The target is ENJ21_03155, a UPF0250 family protein from Gammaproteobacteria. Its binding site spans a stretch of β-strands, a neighbouring helix and the surrounding loops.

Target sequence: MRDDKTDNGAPEASDESLMKFPCEFSVKAMGKNEAGFDGLVVELMKAHCEIPEGAVKVRPSANDNYLSVTVTITAESKEQMDKIYQALSDHDKVIMAL

Starting antibody Fv: VH: QVQLVQSGAEVKKPGASVKVSCKASGYTFIRYNIHWVRQAPGQGLEWMGWIRPRLGRTNYAQKVQGRVTMTADTSTSTAYMDLRSLRSDDTAVYYCARIAVIGDDTVWGQGTTVTVSS VL: DIVMTQTPLSLSVTPGQPASISCKSSQSELDKNIKFILYWYLQKPGQPPQLLIYEETVRASGVPDRFSGSGSGTDFTLKISRVEAEDVGIYYCMQYARKRLTFGQGTKVEIK

The predicted pose of the binder on its target:
Amino acid sequence: MRDDKTDNGAPEASDESLMKFPCEFSVKAMGKNEAGFDGLVVELMKAHCEIPEGAVKVRPSANDNYLSVTVTITAESKEQMDKIYQALSDHDKVIMAL
Amino acid sequence: QVQLVQSGAEVKKPGASVKVSCKASGYTFIRYNIHWVRQAPGQGLEWMGWIRPRLGRTNYAQKVQGRVTMTADTSTSTAYMDLRSLRSDDTAVYYCARIAVIGDDTVWGQGTTVTVSS
Amino acid sequence: DIVMTQTPLSLSVTPGQPASISCKSSQSELDKNIKFILYWYLQKPGQPPQLLIYEETVRASGVPDRFSGSGSGTDFTLKISRVEAEDVGIYYCMQYARKRLTFGQGTKVEIK
């Protein structure tokens, strides 16, 4: 199955106000491979969205020193997404959020 | 295959603006940041910033803050870098790149030469 | 704010001899709240940069095993066990931290 749902609501990139919500978003957060990093990502996101069963996928990096945590959610608004990325970006253990 | 194909060379006068395009193919455009990196003749690589196409979020290097605008058109999978109030020291090759933070999925465009001369 | 310092800035190497390039970050890992990732690039004359090493030590696909990355903290090294003519170019370390990229000044490697 193509992930058209995550793309169908995407706006023209130069005008965020045209985004169609609700839509599926896959948020990826990356950090050091330390105990609890995946839980931290979930905790930070739960403040702003529902996280469905099976939404979380975790993958270690090639040298095993980093984790990539991917969380697929239904994005309800631009404000919600901004809050999610702000929460992830504000935490010093989160190297990158995409 | 993932590709980034940039627009052609530009010659500009001081005070003008330039807009360089970067067309992406072979991947889901909205999932990855597009970085812009420039290189003046005989100089090193200089990061200018990135755009995240999904929401249009940007992050600019302090040195170009206020003169640069990065945009993306998701319908054409194309990123743009607009540099205003050009000076002779903006003469450089401008690259777009999809740079993986983790992993080796990094792709560079071919570069766009911008010459600013009076 | 972060500065990546490469040494040396220039190398002239007899073919078959080793080469070593150092990269130091002004960003301290003693600040336990700041995490960063280190990369190495080769830019051959007239070409865009080409990824050599990612995640500090891992060779990118297609990169010969004579290239190796090492280091931790703020001090990193790229080694070429036997320099070949095709290795000529400018080598850059690059750091990703706090959503930003910072390049070192580059190290020019030439064959003598």
């Amino acid at each position: 199955m193509r992930d058209d749902k995550t793309d169908n609501g995407a706006p023209e990139a130069s005008d965020e106000s045209l985004m169609k919500f609700p839509c599926e978003f896959s948020v990826k957060a990356m950090g050091k491979n330390e105990a609890g990093f995946d839980g931290l990502v979930v905790e930070l996101m739960k403040a702003h969205c529902e996280i469905p069963e099976g939404a979380v996928k975790v993958r270690p990096s090639a040298n095993d020193n980093y984790l990539s945590v991917t969380v697929t959610i239904t994005a309800e608004s631009k404000e919600q997404m901004d809050k999610i990325y702000q929460a992830l970006s504000d935490h010093d253990k989160v190297i990158m959020a995409l | 295959q993932v590709q980034l194909v940039q627009s052609g060379a530009e010659v500009k006068k001081p005070g003008a603006s330039v807009k360089v395009s970067c067309k992406a193919s072979g991947y889901t455009f909205i999932r990855y940041n597009i970085h812009w990196v420039r290189q003046a003749p005989g100089q090193g690589l200089e990061w200018m910033g990135w755009i995240r196409p999904r929401l249009g979020r940007t992050n600019y290097a302090q040195k170009v803050q206020g003169r640069v605008t990065m945009t993306a058109d998701t319908s054409t999978s194309t990123a743009y870098m607009d540099l205003r109030s050009l000076r002779s020291d903006d003469t450089a090759v401008y690259y777009c790149a999809r740079i993986a933070v983790i992993g080796d999925d990094t792709v560079w465009g071919q570069g766009t030469t911008v010459t600013v001369s009076s | 704010d972060i500065v990546m310092t490469q040494t040396p800035l220039s190398l002239s190497v007899t073919p078959g001899q080793p080469a070593s390039i150092s990269c130091k970050s002004s960003q301290s890992e003693l600040d336990k709240n700041i995490k960063f990732i280190l990369y190495w690039y080769l830019q051959k004359p007239g070409q865009p940069p080409q990824l050599l090493i990612y995640e500090e030590t891992v060779r990118a696909s297609g990169v010969p095993d004579r290239f190796s990355g090492s280091g931790s903290g703020t001090d990193f090294t790229l080694k070429i066990s036997r320099v070949e003519a095709e290795d000529v170019g400018i080598y850059y370390c690059m750091q990703y931290a706090r959503k930003r990229l910072t390049f070192g000044q580059g190290t020019k490697v030439e064959i003598k």

All structures and binding effects described here are computed rather than measured. Numbering is sequential along each chain. Antibody residues are marked VH or VL, and unmarked residues belong to the target.

## Variant 1

What do VH R57W and VL K99Q do to the starting design?

Prediction: They are expected to enhance affinity greatly, and this variant becomes the current lead. VH Arg57 only grazes Asp82, whereas tryptophan hydrogen-bonds to it and lies against Met81 and Tyr85 on the helix. VL Gln99 trades the lysine's hydrogen bond to Ser89 for bonds to the Ile95 and Ala97 backbones, and touches Met96. The pose also shifts, and neither substitution can be credited alone.

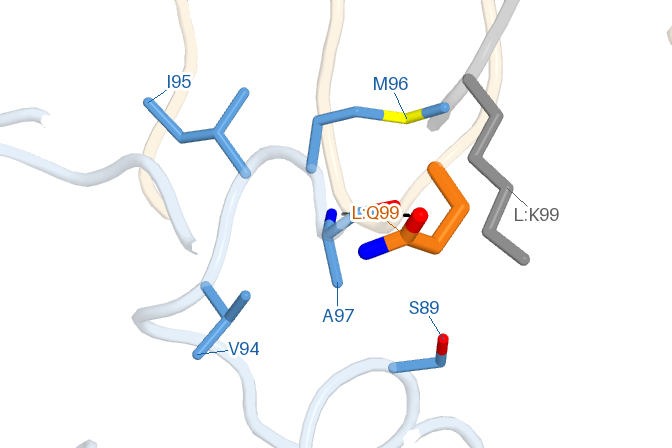
VL K99Q near Ser89, Ile95, Met96 and Ala97, with the old side chain gray, the new one orange and target residues blue. In every panel, a dashed line is a polar contact in that particular model; a bond that most other predictions lack is treated as absent in the text.

## Variant 2

How does VH R54L with VL I37V compare?

Prediction: The pair is predicted to be harmless, and the lead stands. In a shifted pose, VH Leu54 in CDR-H2 keeps the arginine's contact with Phe25 and adds Met19. VL Val37, though shorter than isoleucine, still reaches Tyr66 and Ile95.

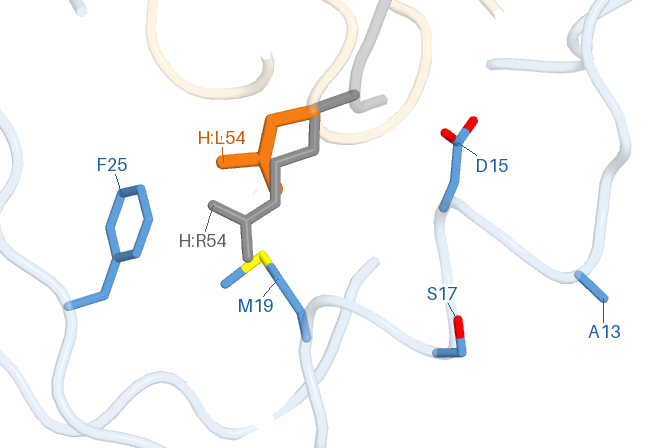
VH R54L near Met19 and Phe25.

## Variant 3

What follows from VH A100T in CDR-H3?

Prediction: It is predicted to impair binding. Alanine touches Asn8, while threonine has no stable target contact. A branched, polar side chain may fit this loop poorly, though one peripheral contact explains little.

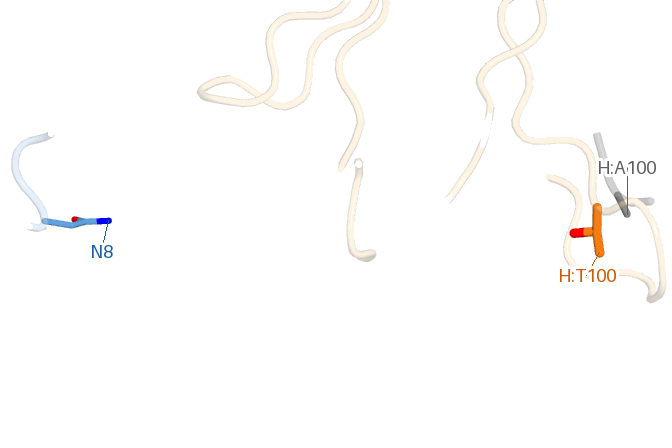
VH A100T near Asn8.

## Variant 4

How does VL R98W in CDR-L3 fare?

Prediction: It is expected to reduce affinity sharply. Arginine forms a salt bridge with Asp92 and hydrogen bonds to the Asp90 and Ile95 backbones. Tryptophan instead rests on Asp90 and bonds to the Ser89 backbone. This acidic patch probably prefers a positive charge to a bulky neutral ring.

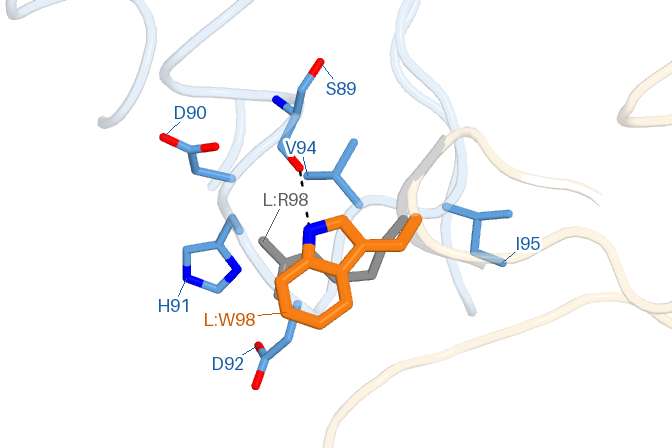
VL R98W near Ser89, Asp90, Asp92 and Ile95.

## Variant 5

What is the effect of VH R54Y?

Prediction: It is predicted to be tolerated, without displacing the lead. Tyrosine meets Phe25 as arginine does and finds no further packing partner.

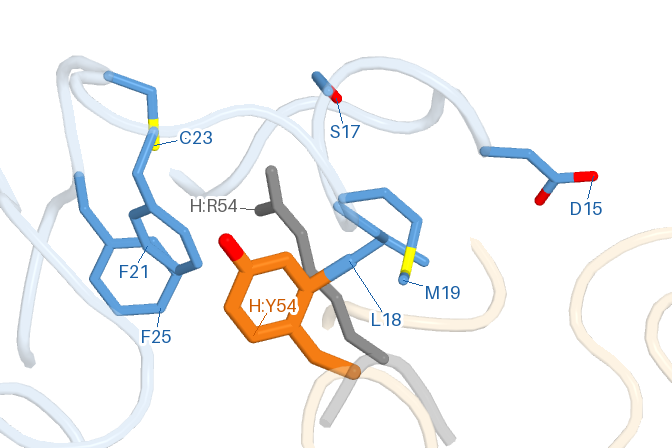
VH R54Y near Met19, Phe21 and Phe25.

## Variant 6

What if VH R54L accompanies VL K35V?

Prediction: Affinity is expected to stay about level, so the lead remains. VH Leu54 again adds Met19. VL Val35 preserves the lysine's contacts with Lys32, Lys93 and Ile95 and its backbone bond to Asp92, suggesting that these need no charge.

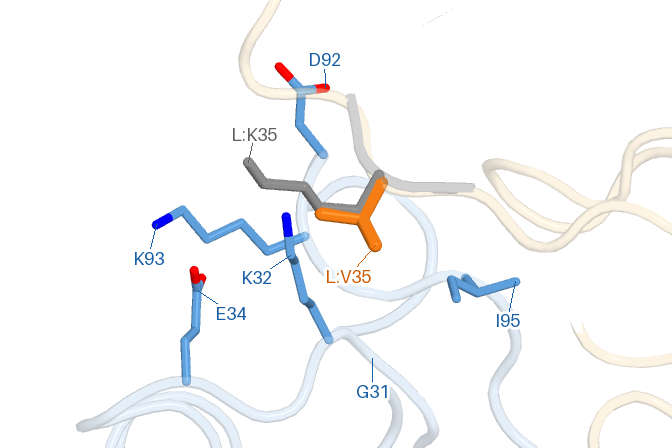
VL K35V near Lys32, Asp92, Lys93 and Ile95.

## Variant 7

Does VL Y96L in CDR-L3 make a difference?

Prediction: It is predicted to improve binding and joins the current lead. The lead's tyrosine touches only Met96, whereas leucine contacts both Ile95 and Met96. A smaller aliphatic side chain seems to fit this hydrophobic strand more closely.

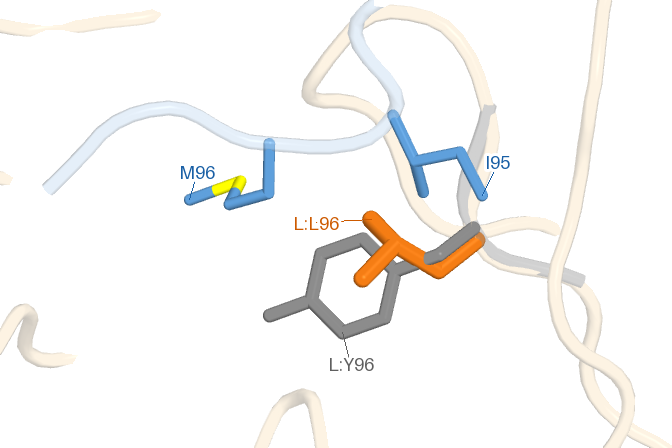
VL Y96L near Ile95 and Met96.

## Variant 8

How do VH R52A, VH W57R and VL I37F act together?

Prediction: They are predicted to be tolerated but are not carried forward. VH Ala52 loses the arginine's bond to the Ala97 backbone and its contact with Leu98. VH Arg57 keeps Tyr85 but gives up Met81 and Asp82. New packing of VL Phe37 against Met30, and VH Leu55 against Tyr85, may compensate.

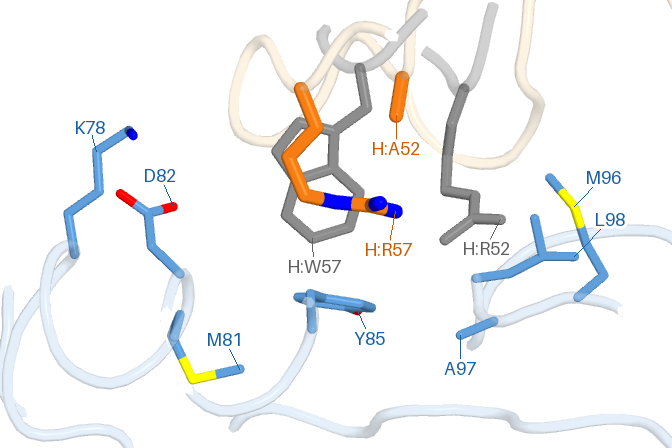
VH W57R and VH R52A near Met81, Asp82, Tyr85, Ala97 and Leu98.

## Variant 9

What comes of VL N33L with VL V58M?

Prediction: The variant is about equal by the score, and the lead holds. Either residue at VL 33 only brushes Asp92 and Lys93, and VL Met58 touches Asn63 as valine does. The new side chains apparently find little more to bury.

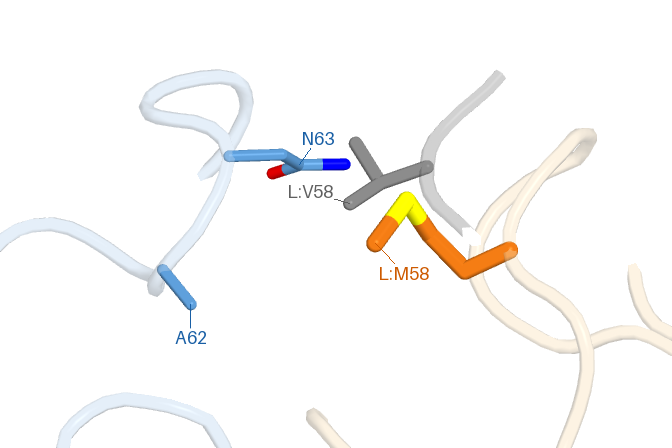
VL V58M near Ala62 and Asn63.

## Variant 10

What happens with VL E55R and VL R98G?

Prediction: The pair is predicted to be severely damaging. In the lead, VL Glu55 hydrogen-bonds to Ser61, Ala62 and Asn63, and VL Arg98 pairs with Asp92. The variant cannot be placed reliably on the target, so its contacts are unknown. Reversing one charge and removing the other plausibly disrupts both sites.

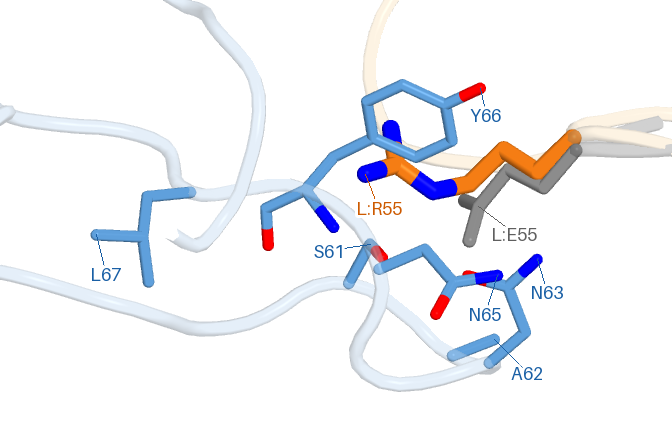
VL E55R near Ser61, Ala62, Asn63 and Tyr66, with the variant overlaid on the lead's pose.

## Variant 11

Where do VH R54F, VH W57T and VL V58L leave the design?

Prediction: This variant is superior by the score and becomes the current lead. As the pose shifts, VH Phe54 reaches beyond Phe25 to Met19, Phe21, Met81 and Tyr85, a cluster suited to a nonpolar ring. VH Thr57 largely withdraws from the helix, while VL Leu58 retains Asn63. The smaller threonine may make room for phenylalanine, which could explain why tyrosine gains nothing alongside VH Trp57, but no variant isolates these effects.

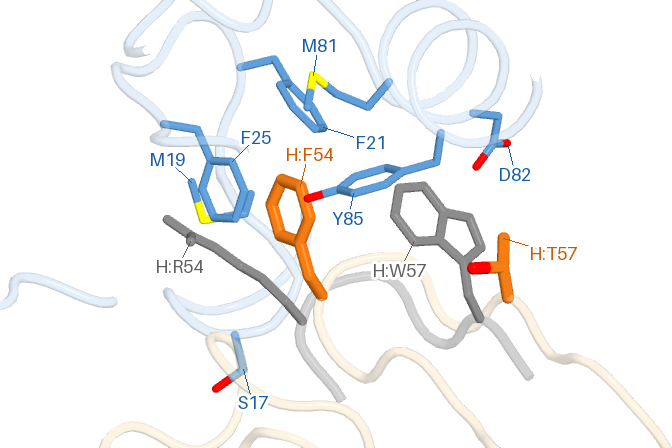
VH R54F and VH W57T near Met19, Phe21, Phe25, Met81, Asp82 and Tyr85.

## Variant 12

How does the lead respond to VL Q99A?

Prediction: The substitution is predicted to be harmless, though glutamine stays in the lead. Alanine loses contacts with Ser89, Val94, Met96 and Ala97 but keeps the backbone bond to Ile95. The glutamine side chain therefore seems dispensable here.

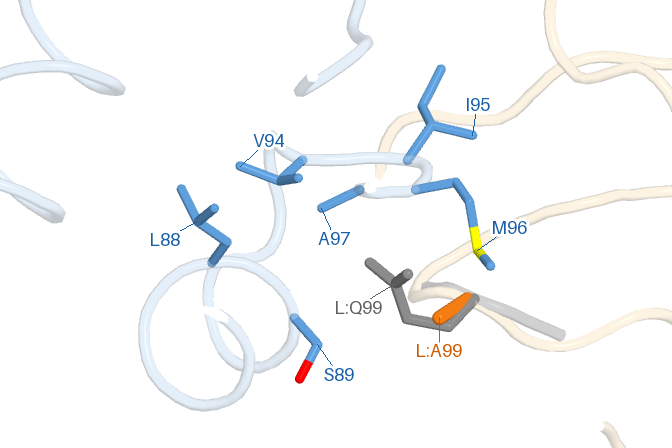
VL Q99A near Ser89, Val94, Ile95, Met96 and Ala97.

## Variant 13

What do VH I102R, VL F36L and VL A97R bring?

Prediction: Together they are expected to reduce affinity. VH Ile102 nestles among Met30, Ser61, Tyr66 and Ser68, whereas arginine finds no lasting contact, and the pose shifts. VL Leu36 keeps a backbone bond to Tyr66, and VL 97 remains marginal. The lost isoleucine packing is the likeliest cause.

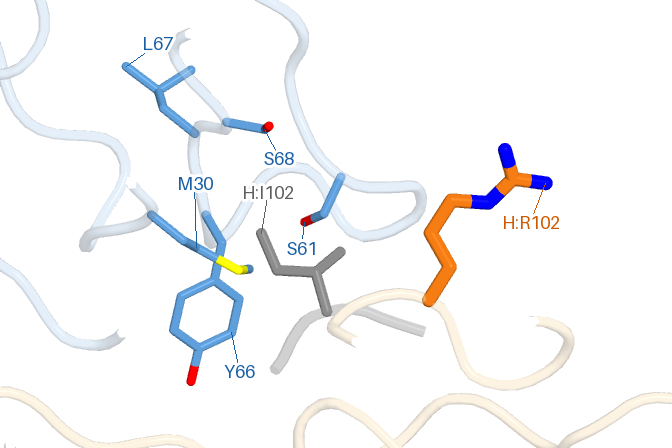
VH I102R near Met30, Ser61, Tyr66 and Ser68.

## Variant 14

How does VH W50M with VL E55D perform?

Prediction: It is inferior by the score. VH Met50 keeps the tryptophan's contact with Met96. VL Asp55 retains Asn63 and Tyr66 but loses the hydrogen bond to Ser61, perhaps because it is shorter. VH Phe54 also loses Met81, and either substitution could be responsible.

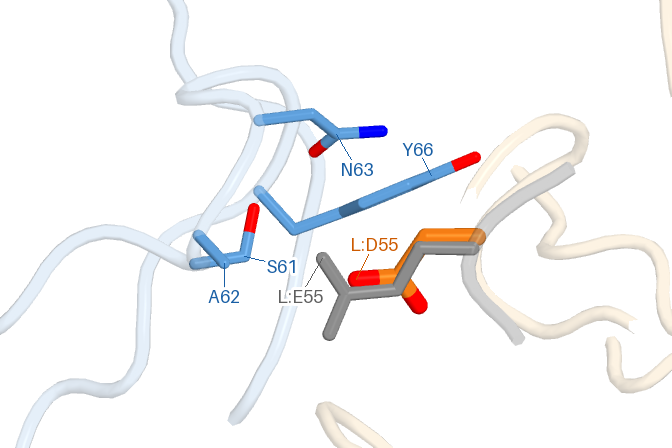
VL E55D near Ser61, Asn63 and Tyr66.

## Variant 15

What results from VH R52F and VH F54L?

Prediction: The combination is predicted to be harmful. VH Phe52 keeps Tyr85 and gains Leu98, but its ring cannot replace the arginine's hydrogen bond to Ala97. VH Leu54 holds only Met19 and Phe25, probably leaving the hydrophobic cluster underfilled.

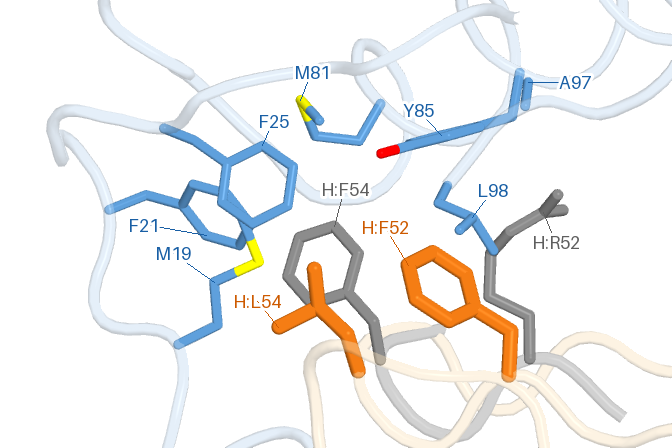
VH F54L and VH R52F near Met19, Phe21, Phe25, Tyr85 and Ala97.

## Variant 16

How do VH T57W and VL E56W compare with the lead?

Prediction: They are predicted to impair binding. VH Trp57 now only skims Asp82, Gln86 and Ser89, the pose shifts, and VH Phe54 loses Met81. VL Trp56 contacts and hydrogen-bonds to Tyr66 as glutamate does. The two VH rings may compete for the helix, although the VL substitution could also contribute.

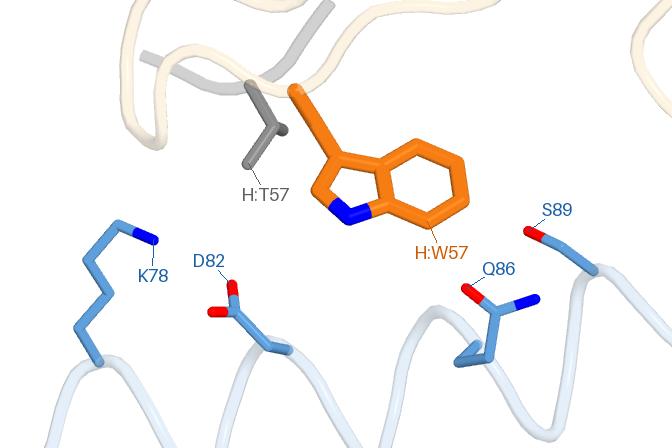
VH T57W near Lys78, Asp82, Gln86 and Ser89.

## What the target wants

Variant 11 is the best overall and is predicted to bind far better than the start. It carries VH R54F and R57T with VL V58L, Y96L and K99Q.

Final sequence: VH: QVQLVQSGAEVKKPGASVKVSCKASGYTFIRYNIHWVRQAPGQGLEWMGWIRPFLGTTNYAQKVQGRVTMTADTSTSTAYMDLRSLRSDDTAVYYCARIAVIGDDTVWGQGTTVTVSS VL: DIVMTQTPLSLSVTPGQPASISCKSSQSELDKNIKFILYWYLQKPGQPPQLLIYEETLRASGVPDRFSGSGSGTDFTLKISRVEAEDVGIYYCMQLARQRLTFGQGTKVEIK

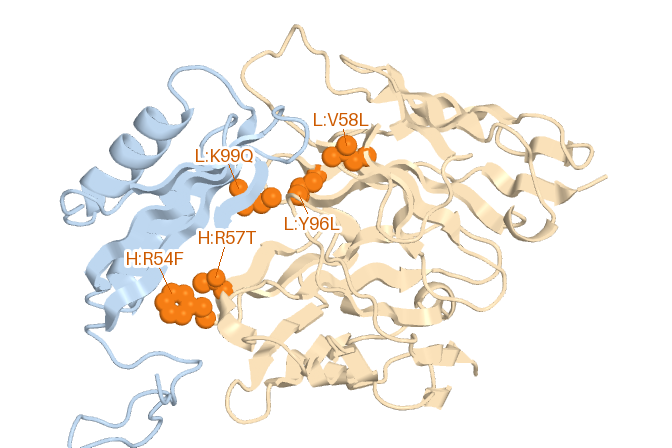
The final complex, with the target pale blue, the binder pale orange and side chains that differ from the start as orange spheres.

The predictions favor nonpolar packing in three places: leucine at VL 96 against Ile95 and Met96, phenylalanine at VH 54 between Phe25 and the helix, and isoleucine at VH 102 beside Met30 and Tyr66. They also favor arginine at VL 98 to pair with Asp92, and glutamate at VL 55 to reach Ser61. Of these preferences, only those at VL 96 and VL 98 rest on single substitutions.

VL 33, 35, 37 and 99 appear more permissive. The predictions argue against removing the VL 98 charge and, less directly, against shortening or reversing the acid at VL 55, placing a charge at VH 102, or pairing large rings at VH 54 and VH 57.